The target is a DUF4097 domain-containing protein from the FCB group, possibly a single domain of it: MKLIRLLGLCLVLGVSGAQAKKEVHERVKAPSDGEVEIESIAGSIQVEGWSQKAVEVTGSIGDDLELIVENKGDRTVVLVKYPERRDTRHQHAEISVRVPVASEVYIEAVSADVEGHSLSGPVSVETVSGSVEMDIQSKDADIESVSGDIELRATKAEIQVEAVSGDVEIHLQEGNVDAETVSGDVQVIAAKLQGGDVQSVSGDIAFNVSLAGGCRLDIESHSGDIDLALPSDSSVEIDLEAYSGDLHNRLGADQVGGDGRRELDLRMGSGDGRVEITTFSGDIELRAK

The starting design is an 80-residue minibinder: MKKHKSENNPIFKLGRKMRDLLKQFFLGEITEKEAWEIFEEYVEKSDDIPESTLDIYIKIFKKVLKELKAKKKIYEAKRR

Predicted complex (target, then binder):
Amino acid sequence: MKLIRLLGLCLVLGVSGAQAKKEVHERVKAPSDGEVEIESIAGSIQVEGWSQKAVEVTGSIGDDLELIVENKGDRTVVLVKYPERRDTRHQHAEISVRVPVASEVYIEAVSADVEGHSLSGPVSVETVSGSVEMDIQSKDADIESVSGDIELRATKAEIQVEAVSGDVEIHLQEGNVDAETVSGDVQVIAAKLQGGDVQSVSGDIAFNVSLAGGCRLDIESHSGDIDLALPSDSSVEIDLEAYSGDLHNRLGADQVGGDGRRELDLRMGSGDGRVEITTFSGDIELRAK
Amino acid sequence: MKKHKSENNPIFKLGRKMRDLLKQFFLGEITEKEAWEIFEEYVEKSDDIPESTLDIYIKIFKKVLKELKAKKKIYEAKRR
Repeated sequence: MKLIRLLGLCLVLGVSGAQAKKEVHERVKAPSDGEVEIESIAGSIQVEGWSQKAVEVTGSIGDDLELIVENKGDRTVVLVKYPERRDTRHQHAEISVRVPVASEVYIEAVSADVEGHSLSGPVSVETVSGSVEMDIQSKDADIESVSGDIELRATKAEIQVEAVSGDVEIHLQEGNVDAETVSGDVQVIAAKLQGGDVQSVSGDIAFNVSLAGGCRLDIESHSGDIDLALPSDSSVEIDLEAYSGDLHNRLGADQVGGDGRRELDLRMGSGDGRVEITTFSGDIELRAK
Repeated sequence: MKKHKSENNPIFKLGRKMRDLLKQFFLGEITEKEAWEIFEEYVEKSDDIPESTLDIYIKIFKKVLKELKAKKKIYEAKRR
């Protein structure tokens, strides 16, 4: 009895506070503007652009996991390989990936947190529950998540985001934003928004933006509140439609149509851009920034 | 932006199925019980996904479903 109990206790102590991990370090030559695919389930993925014509992976992965780094011409694959039939607690991989700065980067995760920095090529991230934080100079970014929060900072970009319950925060100097969520909140901050299409079912949507000339912005929600902050000197036509929510106009814009309760059509300046906001039961607030 | 290069990856296929199912539940197209039954069927049919990965998905589904239930109650109360 005591020996069996002591062996069971030692097994518990042997696992307590530590995980069976191994350090990894792999490097392969890669084109300066090739494709890099990164697949890892749990833990963390950090991706950073560098000036070398190589993909380098460093980190710590569970003993049962295998890191595979292969260059296949213009495509490099970084794969954390998982055992087929393992009931295991050693699913974590903490990896840092350096890629040529102009690479096209594809990241596929499940629960791993994803960070990206100093990238200028297209970026695509697909995850289920990991958070995504990108601070990049890419001209194209596409992020899909179920429950992870998404924070994206870019300069001049075309952005697509799809989420279910995670919150989405986008900071953009110039470009376009297409975002879709079910219950997560969406915040867009942009210095020169060229256009956008943002949809939610029950998440709140907030825009704090200055519009480029001729901007088209479409915002739809079913039950989330919508807040739009614009400079008071904007040139835009704004059409609001709400079935049962309240419409609050704090911009001082001239009403040019609508009944003022379910529809409100406004004009600011010469009306060069167009903003359409539709909700079923959410409130819509327009305000000066 | 190009479609992702790993479209045959069963992990991403299950993730997309889970996302669609949770959306259907929130929109009232299916009940919570139906959502669980369908999700369990997806998990059972996922022979090409490691069991440890399926365990992660079950945890995520439970968490997200709970969050959506709370928001759905608020949404339905506002409609009535």

The site runs across a series of target strands and the loops beside them. The strands carry glutamates, including E39, E108, E126, E144 and E162, while the loops present I41 and a row of valines: V110, V128, V146, V164, V182 and V201. The binder meets this surface mainly with its opening loop and helices 1 and 3.

All structures here, and all judgments of whether binding rises, falls or holds, are computed rather than measured. Each mutant is made from, and compared with, the running best, initially the starting design.

## Mutant 1: helices 1 and 3

Does F26->I/L68->Q make a better or a worse binder?

Result: Neither; predicted binding stays comparable. Binder F26 lies against target V182, V201 and S202, whereas the smaller isoleucine reaches only V182. At binder position 68, contact with target V164 gives way to a hydrogen bond with S183. Losses and gains may offset each other, and neither edit is kept.

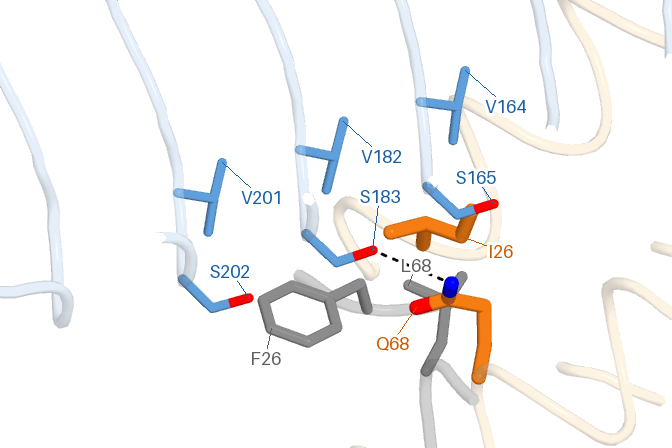
F26->I/L68->Q near target V164, V182, S183 and V201, with old side chains gray, new ones orange and target residues blue. Only one of the repeated predictions is pictured each time, with dashes for its possible hydrogen bonds; only those that persist from model to model count as bonds in the text.

## Mutant 2: opening loop and helix 3

Does S6->M/T53->S raise, lower or preserve binding?

Result: It is predicted to preserve it. Binder position 6 trades a hydrogen bond with target E108 for packing against E37 and Y106. Binder T53 rests on target I41, but serine only grazes I41 and Y82. The running best is unchanged.

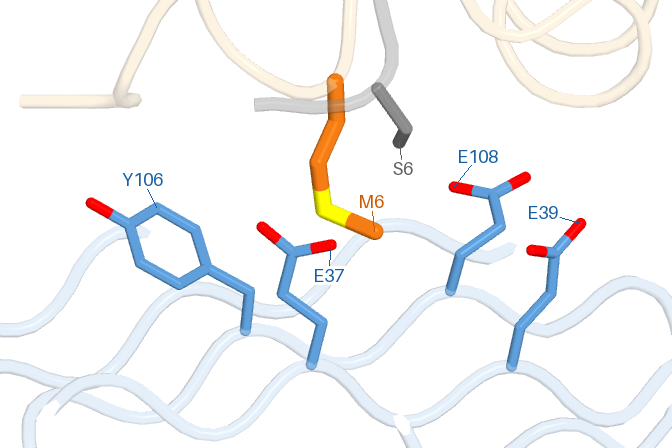
S6->M with target E37, E39, Y106 and E108.

## Mutant 3: helix 3

Would V64->P hurt how the binder sticks?

Result: No, the prediction shows no real effect. Binder V64 only brushes target V146, S147 and S165, while proline settles against V146. Proline usually strains a helix, so the closer contact may offset that cost. The edit is not kept.

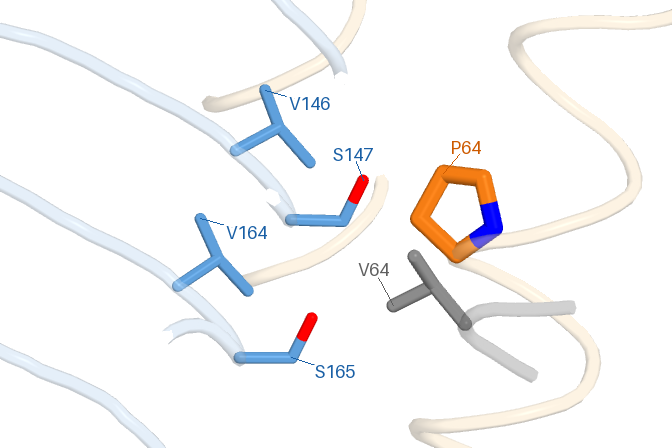
V64->P with target V146, S147, V164 and S165.

## Mutant 4: opening loop

Is the binder better or worse with H4->F?

Result: Better, by prediction. Binder H4 hydrogen-bonds to target E126, whereas phenylalanine spreads over Y106, E108, S124 and E126. Covering this patch with a nonpolar ring seems worth more than the hydrogen bond. Binder K23 also gains a salt bridge to target E162. This mutant becomes the running best.

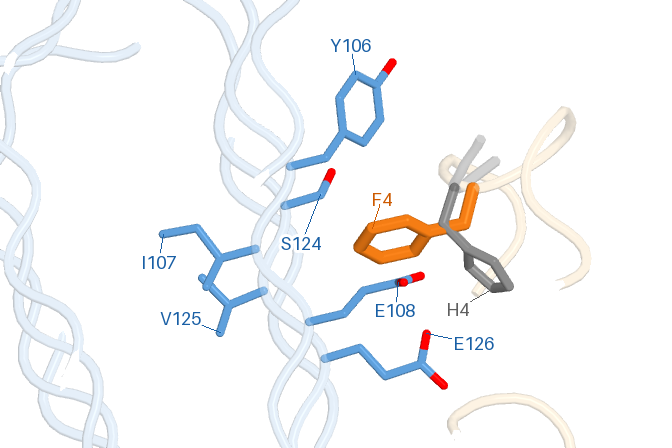
H4->F with target Y106, E108, S124 and E126.

## Mutant 5: opening loop

Will E7->Y raise, lower or preserve binding?

Result: Modelled binding is preserved. Binder E7 forms a salt bridge with target R75 but sits close to the like charges of E37 and E39. Tyrosine makes no lasting contact, and the binder shifts on the target. Attraction and repulsion disappear together and may cancel. E7 stays.

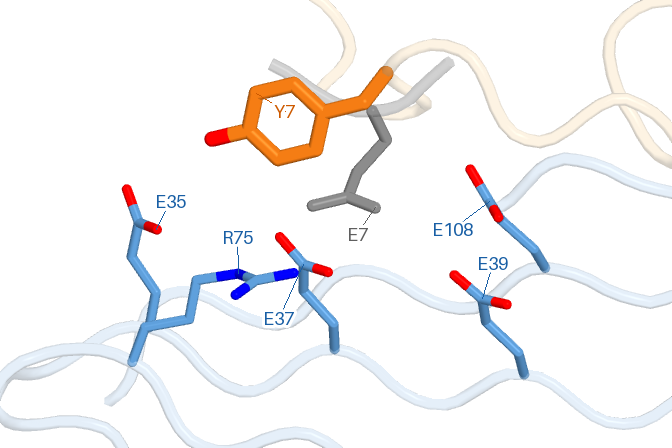
E7->Y with target E37, E39 and R75.

## Mutant 6: helix 1

Would F12->Y hurt binding?

Result: Yes, it is predicted to hurt. Binder F12 nestles against target E39, E108, A109 and V110, but tyrosine retains only E108. The added hydroxyl probably keeps the ring from seating as closely. F12 stays.

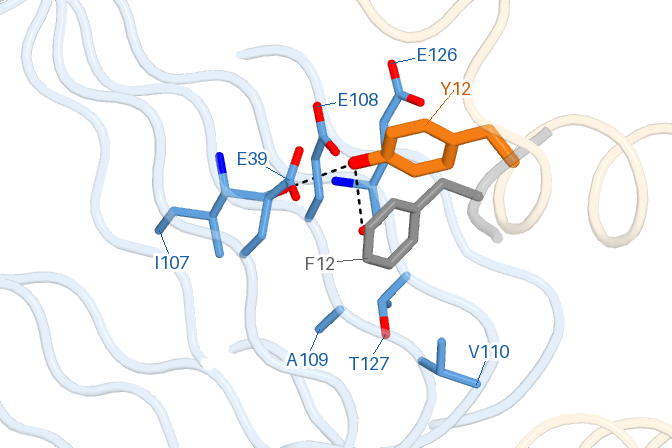
F12->Y with target E39, E108, A109 and V110.

## Mutant 7: helix 1

Does I11->V/F12->T give a better or a worse binder?

Result: A worse one, as modelled. Binder I11 has no stable contact in the running best, and valine just skims target V110. Threonine at binder position 12 replaces the ring's broad packing with glancing contact at target E108 and E126. Losing the ring is the likelier cause, though the edits are not separated. Both are dropped.

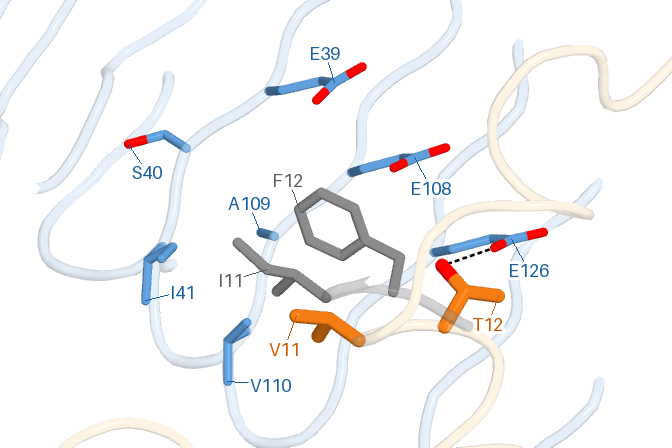
I11->V/F12->T with target I41, E108, V110 and E126.

## Mutant 8: helix 1

Does F12->E raise, lower or preserve binding?

Result: It lowers predicted binding sharply. No reliable bound arrangement emerges, so the new contacts are unknown. Plausibly, the edit both removes the ring's packing and brings a negative charge toward target E39 and E108. F12 is retained.

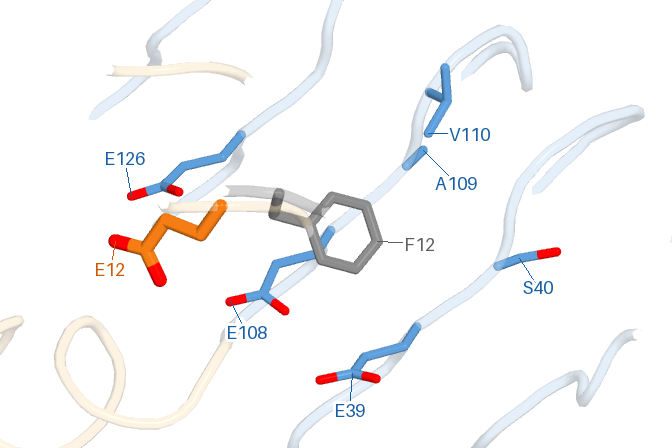
F12->E with target E39, E108, A109 and V110.

## Mutant 9: helix 3

Would E51->R weaken the binder's hold?

Result: Yes, it is expected to. Binder E51 lightly touches target E84. Arginine instead lies against target R86, bringing two positive charges together, and that repulsion may outweigh the added contact. The edit is discarded.

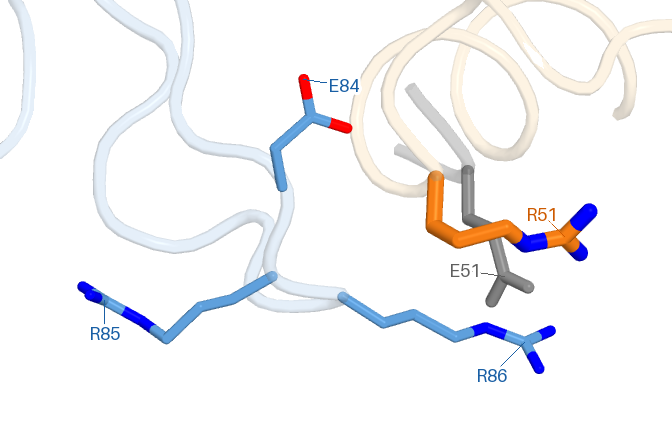
E51->R with target E84, R85 and R86.

## Mutant 10: helix 1

Does R19->K make the binder better or worse?

Result: Better, according to the prediction. Binder R19 forms a salt bridge with target E144 and contacts S145 and V146. Lysine bridges to both E144 and E162 while lying along V146 and V164. The charge is the same, so the slimmer side chain probably fits better between the acids and valines. This is the new running best.

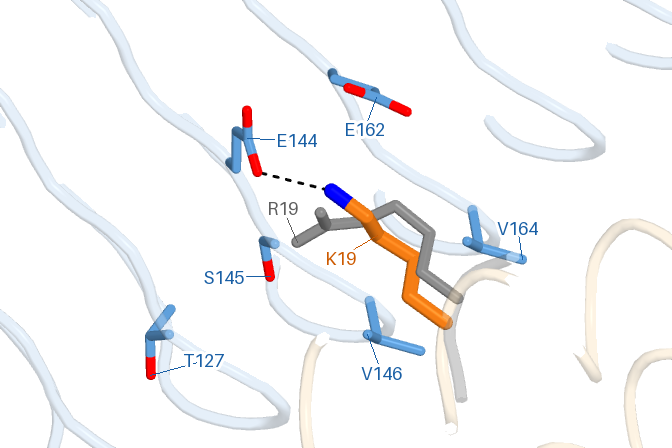
R19->K with target E144, V146, E162 and V164.

## Mutant 11: opening loop

Will K5->E raise, lower or preserve binding?

Result: Computed binding falls. Binder K5 only grazes target E37 and R75, and glutamate grazes E37, so direct contacts explain little. Negative charge may be unwelcome near the acidic strands. Binder R16, K19 and K23 also lose some packing. K5 stays.

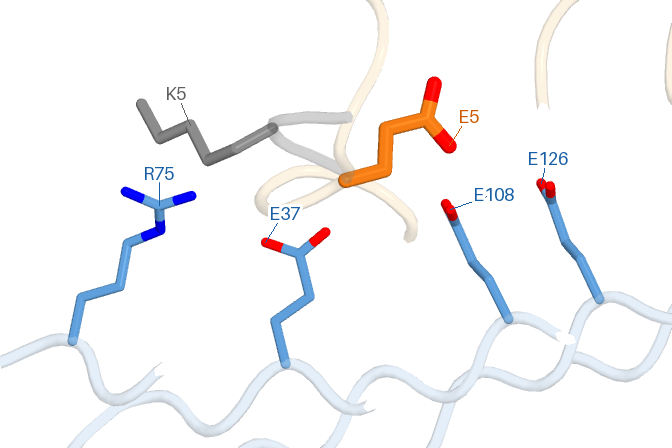
K5->E with target E37, R75 and E108.

## Mutant 12: opening loop and helix 1

Would S6->D/R16->H hurt binding?

Result: Yes, the prediction is that it hurts. Binder position 6 loses its hydrogen bond to target E108. Binder R16 forms salt bridges with target E108 and E126, whereas histidine offers only a hydrogen bond to E126. Both edits make the binder less positive opposite an acidic patch, and either could be responsible. Neither is kept.

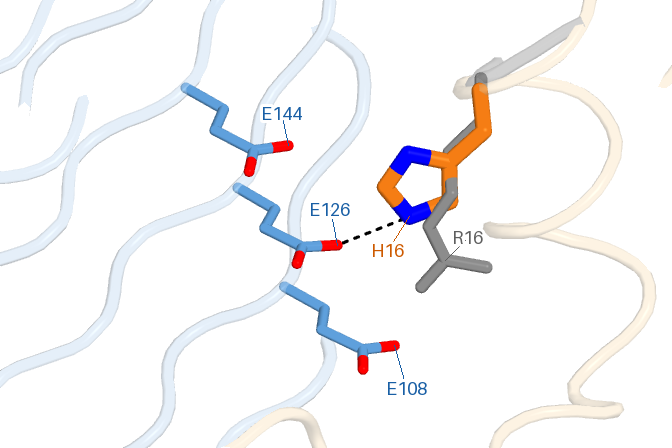
R16->H with target E108, E126 and E144.

## Mutant 13: helix 3

Is the binder better or worse with T53->V?

Result: It is predicted to be better. Binder T53 contacts target I41, and valine contacts both I41 and Y82. Exchanging a hydroxyl for a methyl preserves the branched shape and likely suits these hydrophobic neighbors. The mutant takes over as the running best.

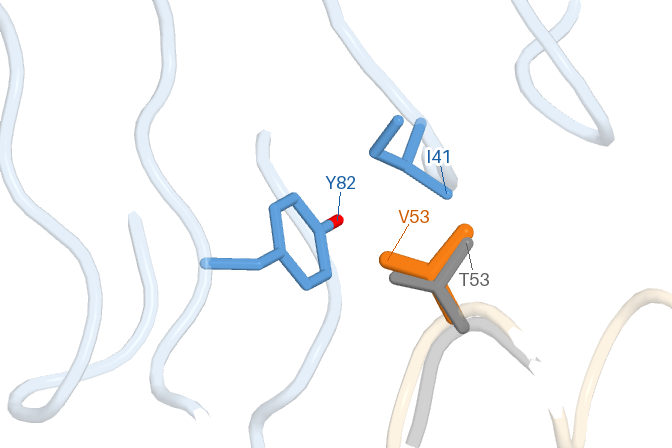
T53->V with target I41 and Y82.

## Mutant 14: opening loop

With V53 now in the binder, does K5->E raise, lower or preserve binding?

Result: Again it lowers predicted binding. Here binder K5 forms a salt bridge with target E35 and rests on E37, while glutamate pairs with target R75 instead. That new bridge apparently cannot repay the charge reversal in a mostly acidic neighborhood. K5 is retained.

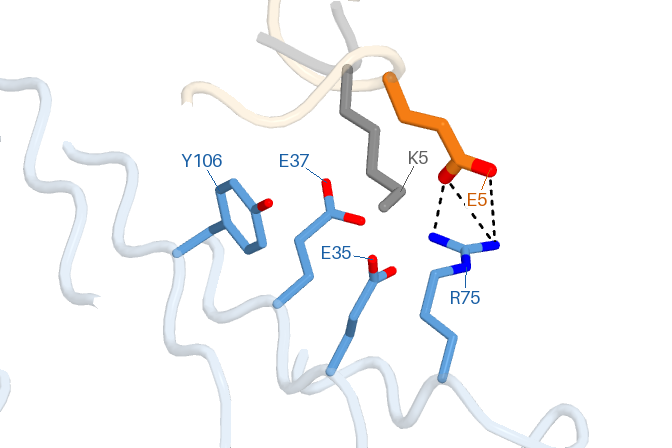
K5->E with target E35, E37, R75 and Y106.

## Mutant 15: helix 3

Would L54->V hurt how the binder sticks?

Result: Yes, and the predicted loss is large. Binder L54 only brushes target R5 and valine makes no consistent contact, which hardly explains the drop. Valine is shorter and less suited to helices, so it may disturb the binder's own fold. Further away, binder F12 and L68 lose contact with target V110 and V164, respectively. L54 stays.

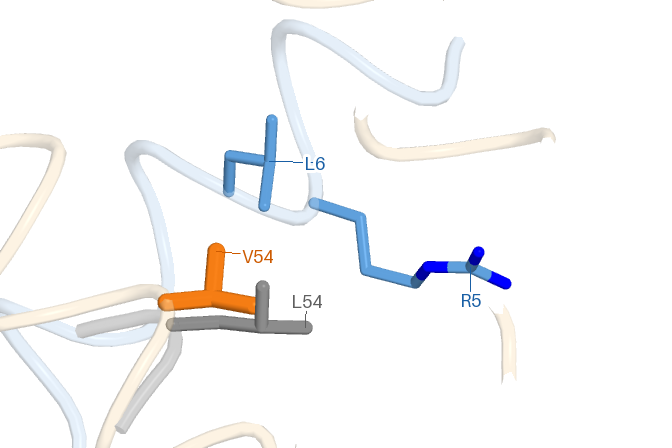
L54->V with target R5 and L6.

## Mutant 16: opening loop and helix 3

Does M1->H/E51->L make a better or a worse binder?

Result: A better one, as computed. Binder position 1 stays peripheral, skimming target D142 and Q160 before and after. Binder E51, here salt-bridged to target R5, becomes a leucine that lightly touches target L6 and E84. These faint contacts do not explain the gain, and neither edit can be credited alone. Both are carried forward.

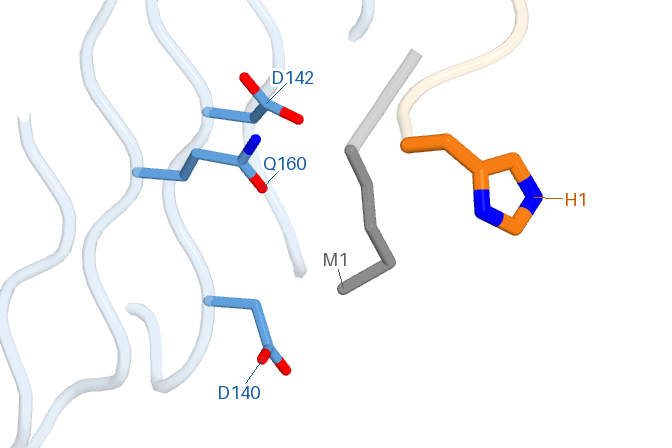
M1->H with target D140, D142 and Q160.

## What this target wants

The best design overall carries M1->H/H4->F/R19->K/E51->L/T53->V: HKKFKSENNPIFKLGRKMKDLLKQFFLGEITEKEAWEIFEEYVEKSDDIPLSVLDIYIKIFKKVLKELKAKKKIYEAKRR

It is predicted to bind far better than the starting design, with a confidently modelled interface.

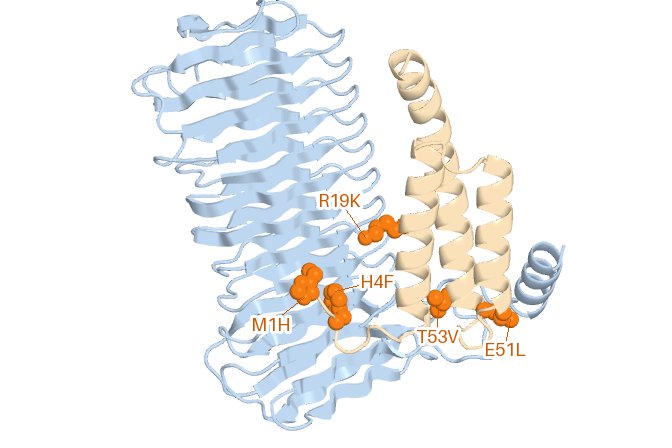
The whole final complex, with the target pale blue, the binder pale orange and side chains that differ from the start as orange spheres.

The predictions favor nonpolar side chains at three binder positions: phenylalanine at 4 beside target Y106, phenylalanine at 12 against A109 and V110, and valine at 53 against I41 and Y82. They also favor positive charge facing the target's glutamates, especially lysine at binder position 19, which reaches E144 and E162. Binder R16 and K23 add salt bridges, and F26, L27, Y57, I60, L68 and Y75 cover the target's valine row, though none of these is tested alone.

The predictions argue against replacing binder F12, even with tyrosine, and against glutamate at 5, arginine at 51, valine at 54 and the S6->D/R16->H pair. Overall, they favor close hydrophobic packing along the target's loops, with lysine and arginine reaching to its acidic strands.